Student: What surface does the binder cover? The target is actin-related protein 2/3 complex subunit 5 from Zoopagales.

The target sequence is: MAFRKLDVDSIEEGAFAESDFLPPGVVPAYTPAEAQSIADACSGEVRSLVQRGNYSAALTRALESPIYGNGLDEAKATAAKTVLDVLFSTKVADVPKIIEALNTEQRELLMKYIYRGFAHPENVNCSVLLTWHEKLTEVAGQGSIVRVITDRRTV

The starting minibinder, 84 residues long, is: EREREREREREREREGGGRGEKLRQFRKLRKLMRELDETGEKLLEELEDEDEPDEYRLSVEENYDMIYEALKNALKFLAAEMRQ

Predicted starting complex, target first:
Amino acid sequence: MAFRKLDVDSIEEGAFAESDFLPPGVVPAYTPAEAQSIADACSGEVRSLVQRGNYSAALTRALESPIYGNGLDEAKATAAKTVLDVLFSTKVADVPKIIEALNTEQRELLMKYIYRGFAHPENVNCSVLLTWHEKLTEVAGQGSIVRVITDRRTV
Amino acid sequence: EREREREREREREREGGGRGEKLRQFRKLRKLMRELDETGEKLLEELEDEDEPDEYRLSVEENYDMIYEALKNALKFLAAEMRQ
């Protein structure tokens, strides 16, 4: 059992300190309207790239605008849908090439969105997500999963 | 042509139809959960051994639990679909 975890006071400190302990480079707190505007703009740009058949550029663009922070559920859902729609539109044969074009940070972010997709299985194609997870792990290695688990920024 | 026929088969497989395909997805997801369990347990032990701050260890465990629950939800969903 993993109940060697800290008591409730530690949990509250962690949650309470999130904004006070943001590392350099972490996105500042957005209002819901600001976050939604960012997510909507990204969605439109990505949709245009998908329509032109440029799935590599579409995924890259989708991964440039993550929404982090508490209280931004609608914007996060929009951003996640944008990423997942690219994954579902991509031919399996093209998946390795597209992953190779991503940098390390983008691969880790992509893994976060894949796990988010599994959290809402009624909205996704699990076969496609499993394929992306498998190919991503082959390229990025198991160390990428450890980095996703240890990254405090959540999508 | 035979090439277009293979392309249609690949598209059908990507769509995830059929009970056999759902069973394959279920097994792959279960395997992934086992691998995550091993990775997460090892990571949490290493963080405890290194005497990392409690706040950091808690955030790592919360992320691990969140990912594990996500995979468990997907597994339950697939199981329910296979019963139909």
């Amino acid at each position: 059992m993993a109940f060697r975890k800290l008591d409730v006071d530690s949990i509250e400190e962690g949650a309470f300190a999130e904004s006070d302990f943001l590392p350099p480079g972490v996105v500042p707190a957005y209002t819901p309207a600001e976050a939604q505007s960012i997510a909507d703009a990204c969605s439109g740009e990505v949709r245009s790239l998908v329509q032109r058949g440029n799935y590599s550029a579409a995924l890259t663009r989708a991964l440039e605008s993550p929404i982090y922070g508490n209280g931004l559920d609608e914007a996060k859902a929009t951003a996640a849908k944008t990423v997942l729609d690219v994954l579902f539109s991509t031919k399996v044969a093209d998946v390795p090439k597209i992953i190779e074009a991503l940098n390390t940070e983008q691969r880790e972010l992509l893994m976060k969105y894949i796990y988010r997709g599994f959290a809402h299985p009624e909205n996704v194609n699990c076969s496609v997500l499993l394929t992306w997870h498998e190919k991503l792990t082959e390229v990025a290695g198991q160390g990428s999963i450890v980095r996703v688990i240890t990254d405090r920024r959540t999508v | 042509e035979r090439e277009r026929e293979r392309e249609r088969e690949r598209e059908r497989e990507r769509e995830g139809g059929g009970r056999g395909e759902k069973l394959r997805q279920f097994r792959k997801l279960r395997k992934l959960m086992r691998e995550l369990d091993e990775t997460g347990e090892k990571l949490l032990e290493e963080l405890e051994d290194e005497d990392e701050p409690d706040e950091y260890r808690l955030s790592v465990e919360e992320n691990y639990d969140m990912i594990y629950e996500a995979l468990k939800n997907a597994l339950k969903f697939l199981a329910a679909e296979m019963r139909q």

Tutor: It covers a mostly helical face. Target Y115, F118 and L130 offer broad nonpolar side chains, while V146, I149 and T150 form a neighboring patch that leads into a loop bearing R152. The binder lays its second and third helices across both areas. Every structure and binding outcome here is computed, not measured.

Student: What happens with E15→F and G17→Y?

Tutor: The variant is predicted to bind worse than the starting design, our current lead. Binder position 15 is in the first helix and 17 in the following loop. Neither holds a contact with the target before or after, so the interface does not explain the loss.

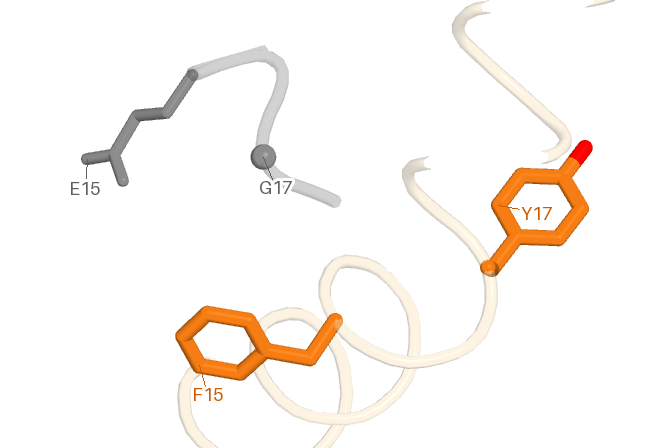
E15→F and G17→Y, with the old binder overlaid on the new pose and no target residue near enough to draw; close-ups show old side chains in gray, new ones in orange and target residues in blue. In every panel, a dashed line is a polar contact in that particular model; the description keeps to bonds found in a majority of the models.

Student: And G17→Y with V60→A?

Tutor: That ranks far lower. Y17 stays clear of the target. On the third helix, A60 still meets target T150 as valine did, and binder Y56 and S59 now lean on target T150 and R152. Alanine may fill the space less well, but G17→Y could share the blame.

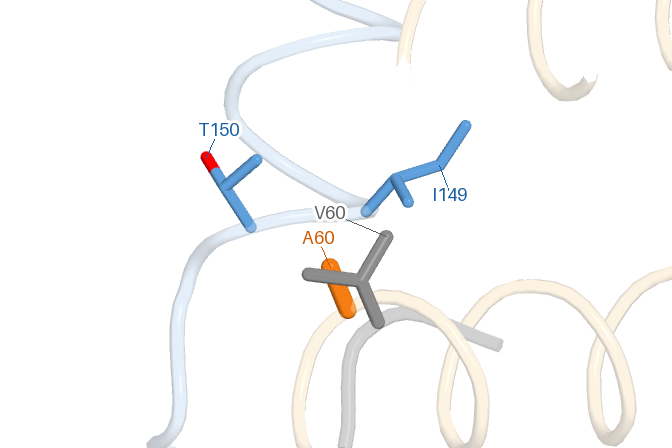
V60→A beside target I149 and T150.

Student: What about Q25→M and L29→F?

Tutor: The modelled interaction gets much weaker. Both sit on the second helix. M25 keeps glutamine's contacts with target S127 and L130, F29 keeps leucine's with F118 and L130, and both now reach C126. Binder K28 also meets target E134. The added bulk may crowd this area, so more contact need not mean a better fit.

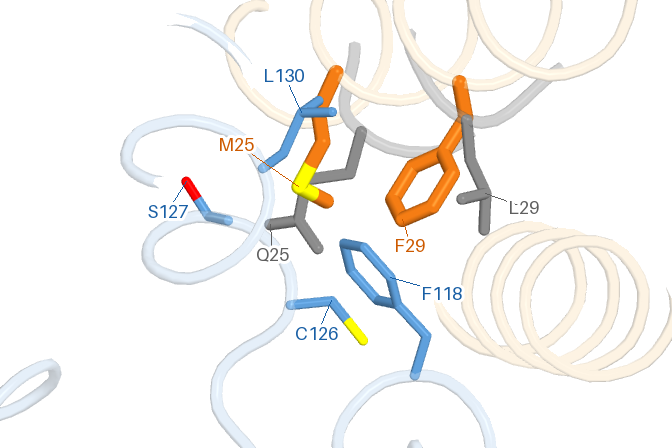
Q25→M and L29→F with target F118, C126, S127 and L130.

Student: How do V60→I and A70→M fare?

Tutor: They are strongly disfavored by the calculation. In the current lead, V60 rests on target T150, and A70, further along the third helix, lies against F118 and A119. The variant cannot be placed reliably on the target, so its contacts are unknown. Both side chains grow, and crowding is one possible cause.

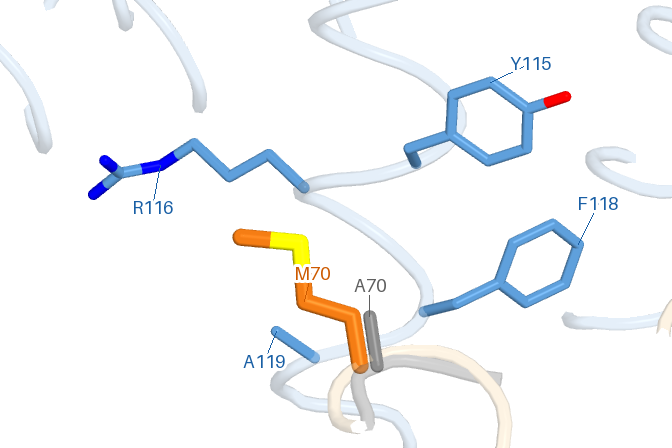
A70→M with target Y115, R116, F118 and A119.

Student: Suppose V60→I comes with E13→F instead.

Tutor: This pair is predicted to weaken binding. Position 13, in the first helix, is off the interface either way, and I60 keeps valine's contact with target T150. The extra carbon finds no new partner, though the contacts do not show which substitution costs more.

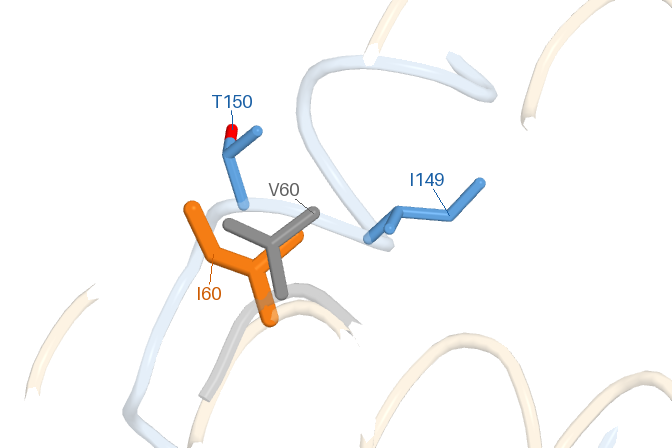
V60→I near target I149 and T150.

Student: What do E21→T and L71→M do?

Tutor: The variant is predicted to bind much worse. On the second helix, E21 hydrogen-bonds to target S127, and the shorter threonine loses that link. On the third, M71 touches target Y115 and F118 just as leucine does. Either the lost bond or methionine's greater flexibility could contribute.

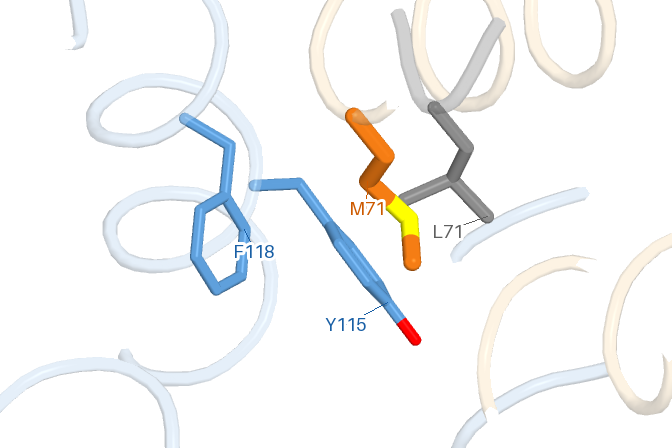
L71→M against target Y115 and F118.

Student: And Q25→M by itself?

Tutor: It ranks far lower. Methionine keeps the contacts with target S127 and L130, while binder K28 leaves L130 and Y56 meets R152. This substitution is costly even without L29→F. Glutamine's polar amide may suit the neighborhood of a serine hydroxyl better than a nonpolar tip does.

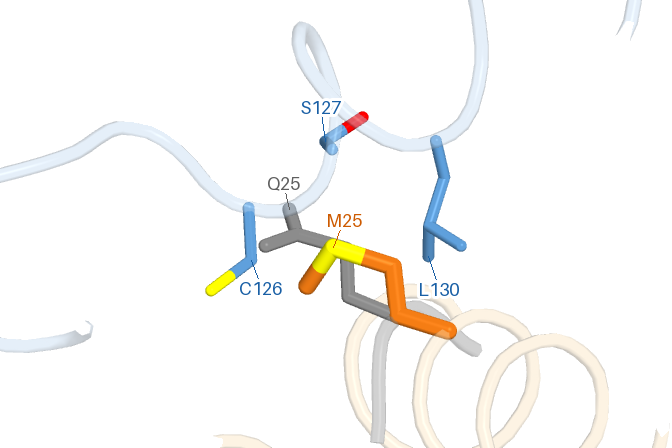
Q25→M beside target C126, S127 and L130.

Student: What about S59→R?

Tutor: The modelled interaction gets weaker. S59, on the third helix, only grazes target R152. Arginine lies right against it, bringing positive charges together, and repulsion is the likely cost.

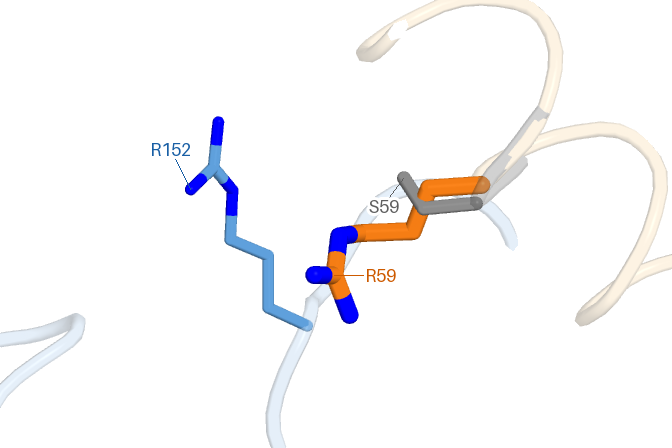
S59→R next to target R152.

Student: How about L36→M with E45→R?

Tutor: This variant is predicted to bind better and becomes the current lead, so both substitutions carry forward. Both are on the second helix. L36 only brushes target I145 and I149, whereas the longer, unbranched M36 settles against Y115 and I145. Binder K28 loses its hold on target L130, and position 45 stays off the interface. Better nonpolar packing is a plausible reason, but the charge reversal at 45 may also contribute.

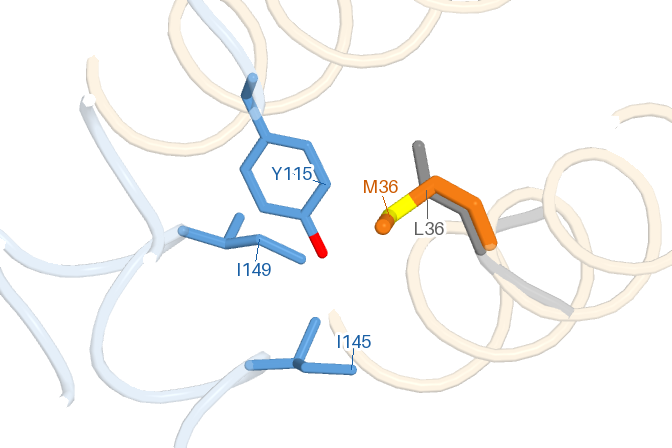
L36→M with target Y115, I145 and I149.

Student: What do E15→F and G17→Y do in this background?

Tutor: They are predicted to weaken binding greatly. Again, neither position engages the target with its old or new residue. Exposed aromatic rings or the loss of a flexible loop glycine might disturb the binder itself, but that is conjecture.

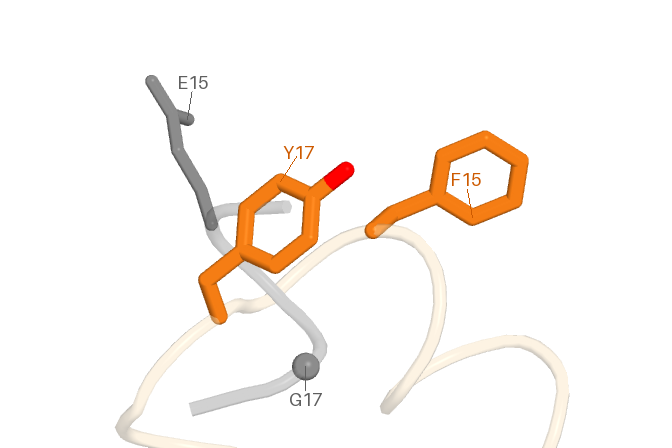
E15→F and G17→Y, with the old binder overlaid on the new pose and no target residue within drawing range.

Student: And Q25→M on the current lead?

Tutor: It is heavily disfavored by the calculation. Target S127 and L130 remain its neighbors, so the contacts alone give no explanation. The repeated loss fits a preference for glutamine's polar end.

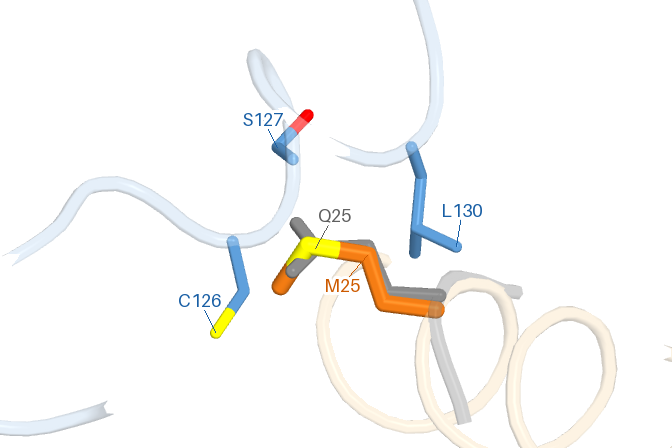
Q25→M with target C126, S127 and L130.

Student: What comes of E21→D and A70→S?

Tutor: The variant ranks about the same, and the current lead stays. Here E21 only skims target S127, so little is given up when the shorter aspartate falls out of reach. S70 keeps alanine's contacts with target F118 and A119, suggesting that another small residue fits there.

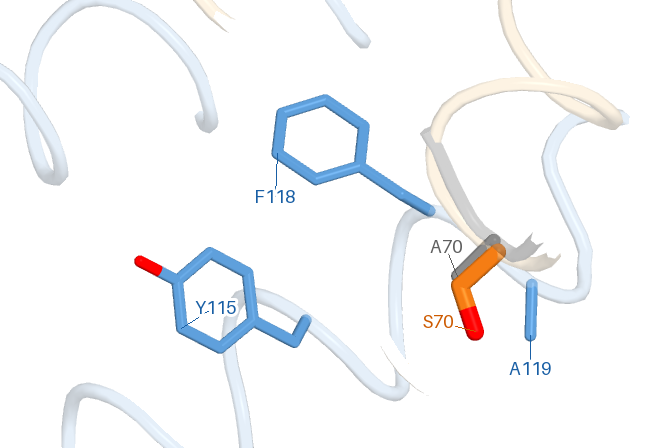
A70→S near target Y115, F118 and A119.

Student: What about F77→H with L78→F?

Tutor: The modelled interaction gets far weaker. Near the end of the third helix, H77 keeps phenylalanine's contacts with target P121 and E122, but with a smaller, more polar ring. L78 just reaches target C126, while F78 presses on C126 and L130, and binder L29 loses target F118. The new ring may displace useful packing, though the two effects cannot be separated.

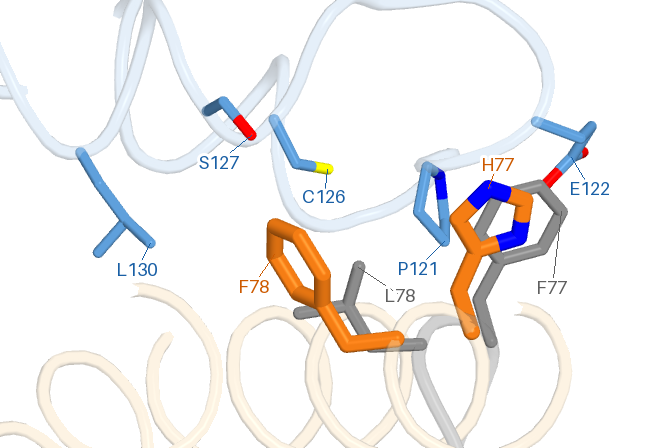
F77→H and L78→F with target P121, E122, C126, S127 and L130.

Student: And Q25→Y with K28→I?

Tutor: That is predicted to bind much worse. Y25 still lies against target S127 and L130. One helical turn along, K28 lightly touches target L130 and E134, while I28 retains only the faint L130 contact. Tyrosine may be a poor stand-in for a slim amide, and isoleucine removes a positive charge near the target's glutamate.

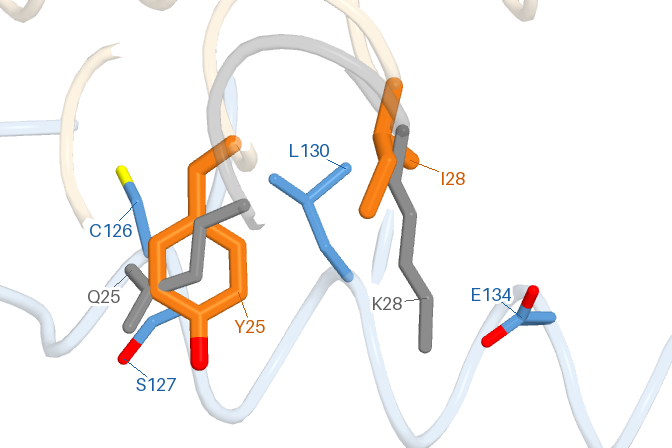
Q25→Y and K28→I with target C126, S127, L130 and E134.

Student: How does A70→W fare?

Tutor: It ranks lower. Tryptophan keeps target F118 and A119 and extends to Y115 and R116, while binder A74 gains P121. A large ring may keep the helix from seating comfortably. That reading agrees with the tolerated serine variant and the disfavored methionine one.

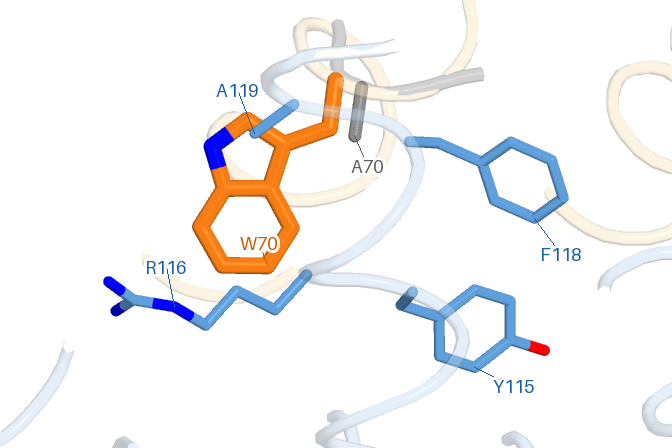
A70→W against target Y115, R116, F118 and A119.

Student: What about K28→F?

Tutor: It is predicted to weaken binding sharply. Lysine's light contacts with target L130 and E134 give way to a ring against E134 and T137, and the binder shifts. Binder Q25, L29 and L32 lose target S127, F118 and H133, respectively. Binder R24 gains a salt bridge to target E134, and Y56 a hydrogen bond to the T150 backbone, but binder E21 also nears the like-charged E134. The ring seems to pull the second helix out of its seat.

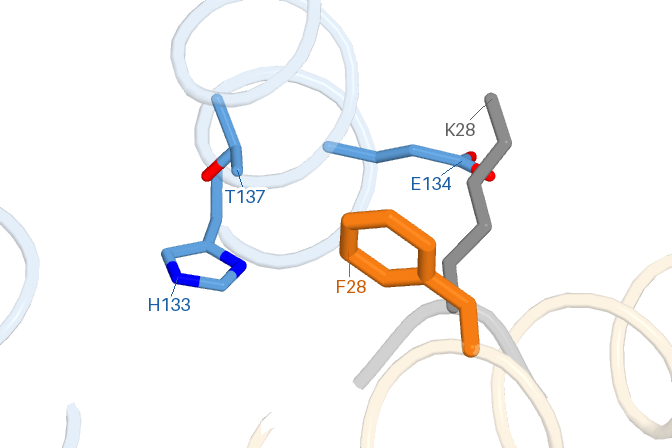
K28→F with target H133, E134 and T137, the old binder overlaid on the new pose.

Student: What happens with E55→D and A74→V?

Tutor: The pair is disfavored by the calculation. Both are on the third helix. D55 preserves the salt bridge to target R152, and V74 adds P121 and C126 to alanine's F118 contact. Elsewhere, binder R24 and K28 engage target E134 and Y56 bonds to the T150 backbone, but binder L29, M36 and L43 lose F118, Y115 and I149, respectively. Valine may act as a wedge, or the shorter acid may tug the binder over.

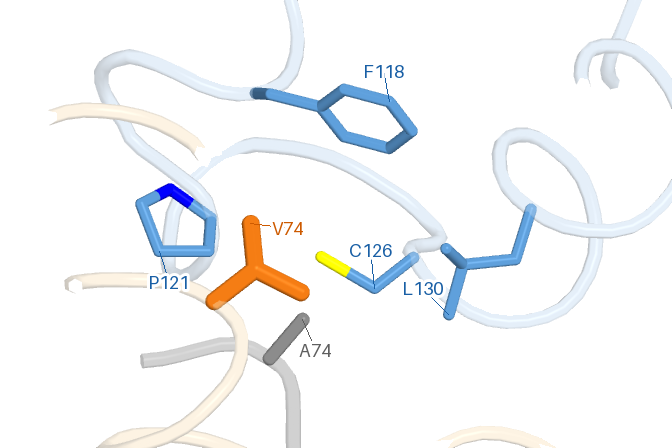
A74→V with target F118, P121, C126 and L130.

Student: And L29→V with F77→L?

Tutor: The variant ranks far lower. V29 keeps target L130 but loses F118, and L77 trades P121 and E122 for C126. The binder moves, with L32 leaving target H133 and M36 leaving Y115 and I145. New contacts from binder R24 and K28 to target E134, and a hydrogen bond from Q25 to S127, do not compensate. Shrinking both side chains probably removes support for the original pose.

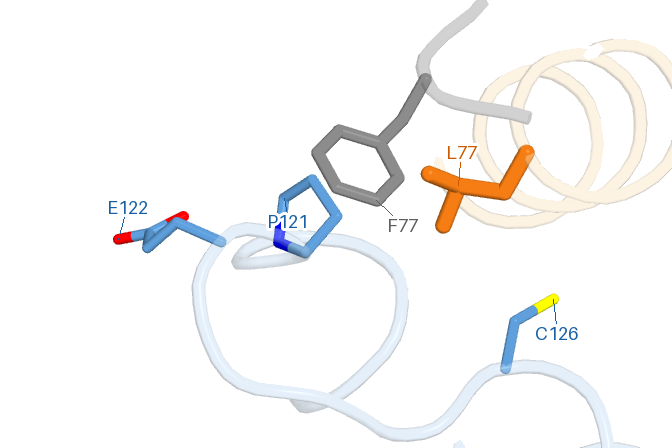
F77→L near target P121, E122 and C126.

Student: What does D37→R do?

Tutor: It is predicted to strengthen binding, and joins the current lead. Position 37, on the second helix, makes no lasting target contact as either residue, although binder K28 regains target L130. The charge reversal might alter the binder's own stability or its long-range electrostatics, but the contacts leave the cause open.

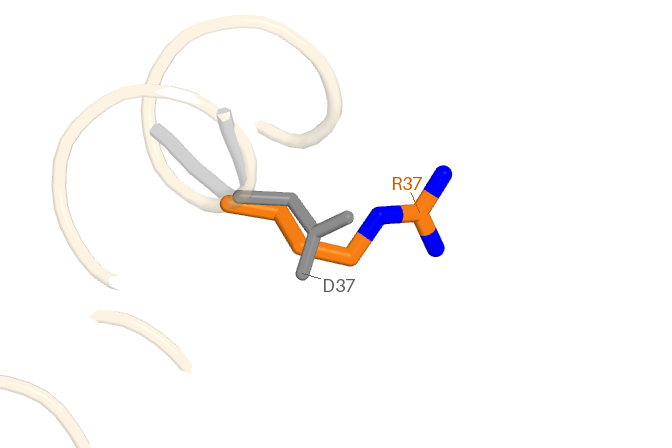
D37→R, with no target residue close enough to draw.

Student: Which design is best overall?

Tutor: The one carrying L36→M, E45→R and D37→R. It is predicted to bind far better than the start, and its modelled interface is confident.

Its sequence is: EREREREREREREREGGGRGEKLRQFRKLRKLMREMRETGEKLLRELEDEDEPDEYRLSVEENYDMIYEALKNALKFLAAEMRQ

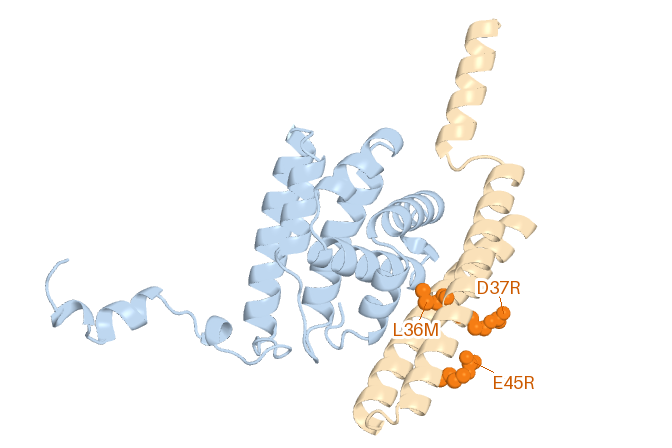
The whole final complex, with the target in pale blue, the binder in pale orange and side chains that differ from the start as orange spheres.

Student: So what does this target want from a binder?

Tutor: The predictions favor close nonpolar packing around target F118, supplied by binder L29 and L71 and the small A70 and A74. Binder F77 covers target P121 and E122, L78 meets C126, and L32 meets H133. M36 and I67 lie against target Y115, with M36 also reaching I145. Binder L43 and V60 cover the patch around target T150.

Around that core, they favor polar partners: glutamine at binder 25 by target S127, lysine at 28 near L130 and E134, and an acid at 55 for R152. Binder N63 hydrogen-bonds to the backbone of target I149 and D151, though it is never varied, and the bond from E21 to S127 appears less essential. Arginine at 37 is favored away from the interface, as is arginine at 45 when paired with M36.

They disfavor methionine at binder 25, large rings at 28 or 70, and a positive charge at 59 facing target R152. Paired substitutions also caution against resizing 29, 60, 74, 77 or 78, or putting aromatics at 13, 15 and 17. Above all, the predictions favor side chains that fill the available room while leaving the existing packing in place.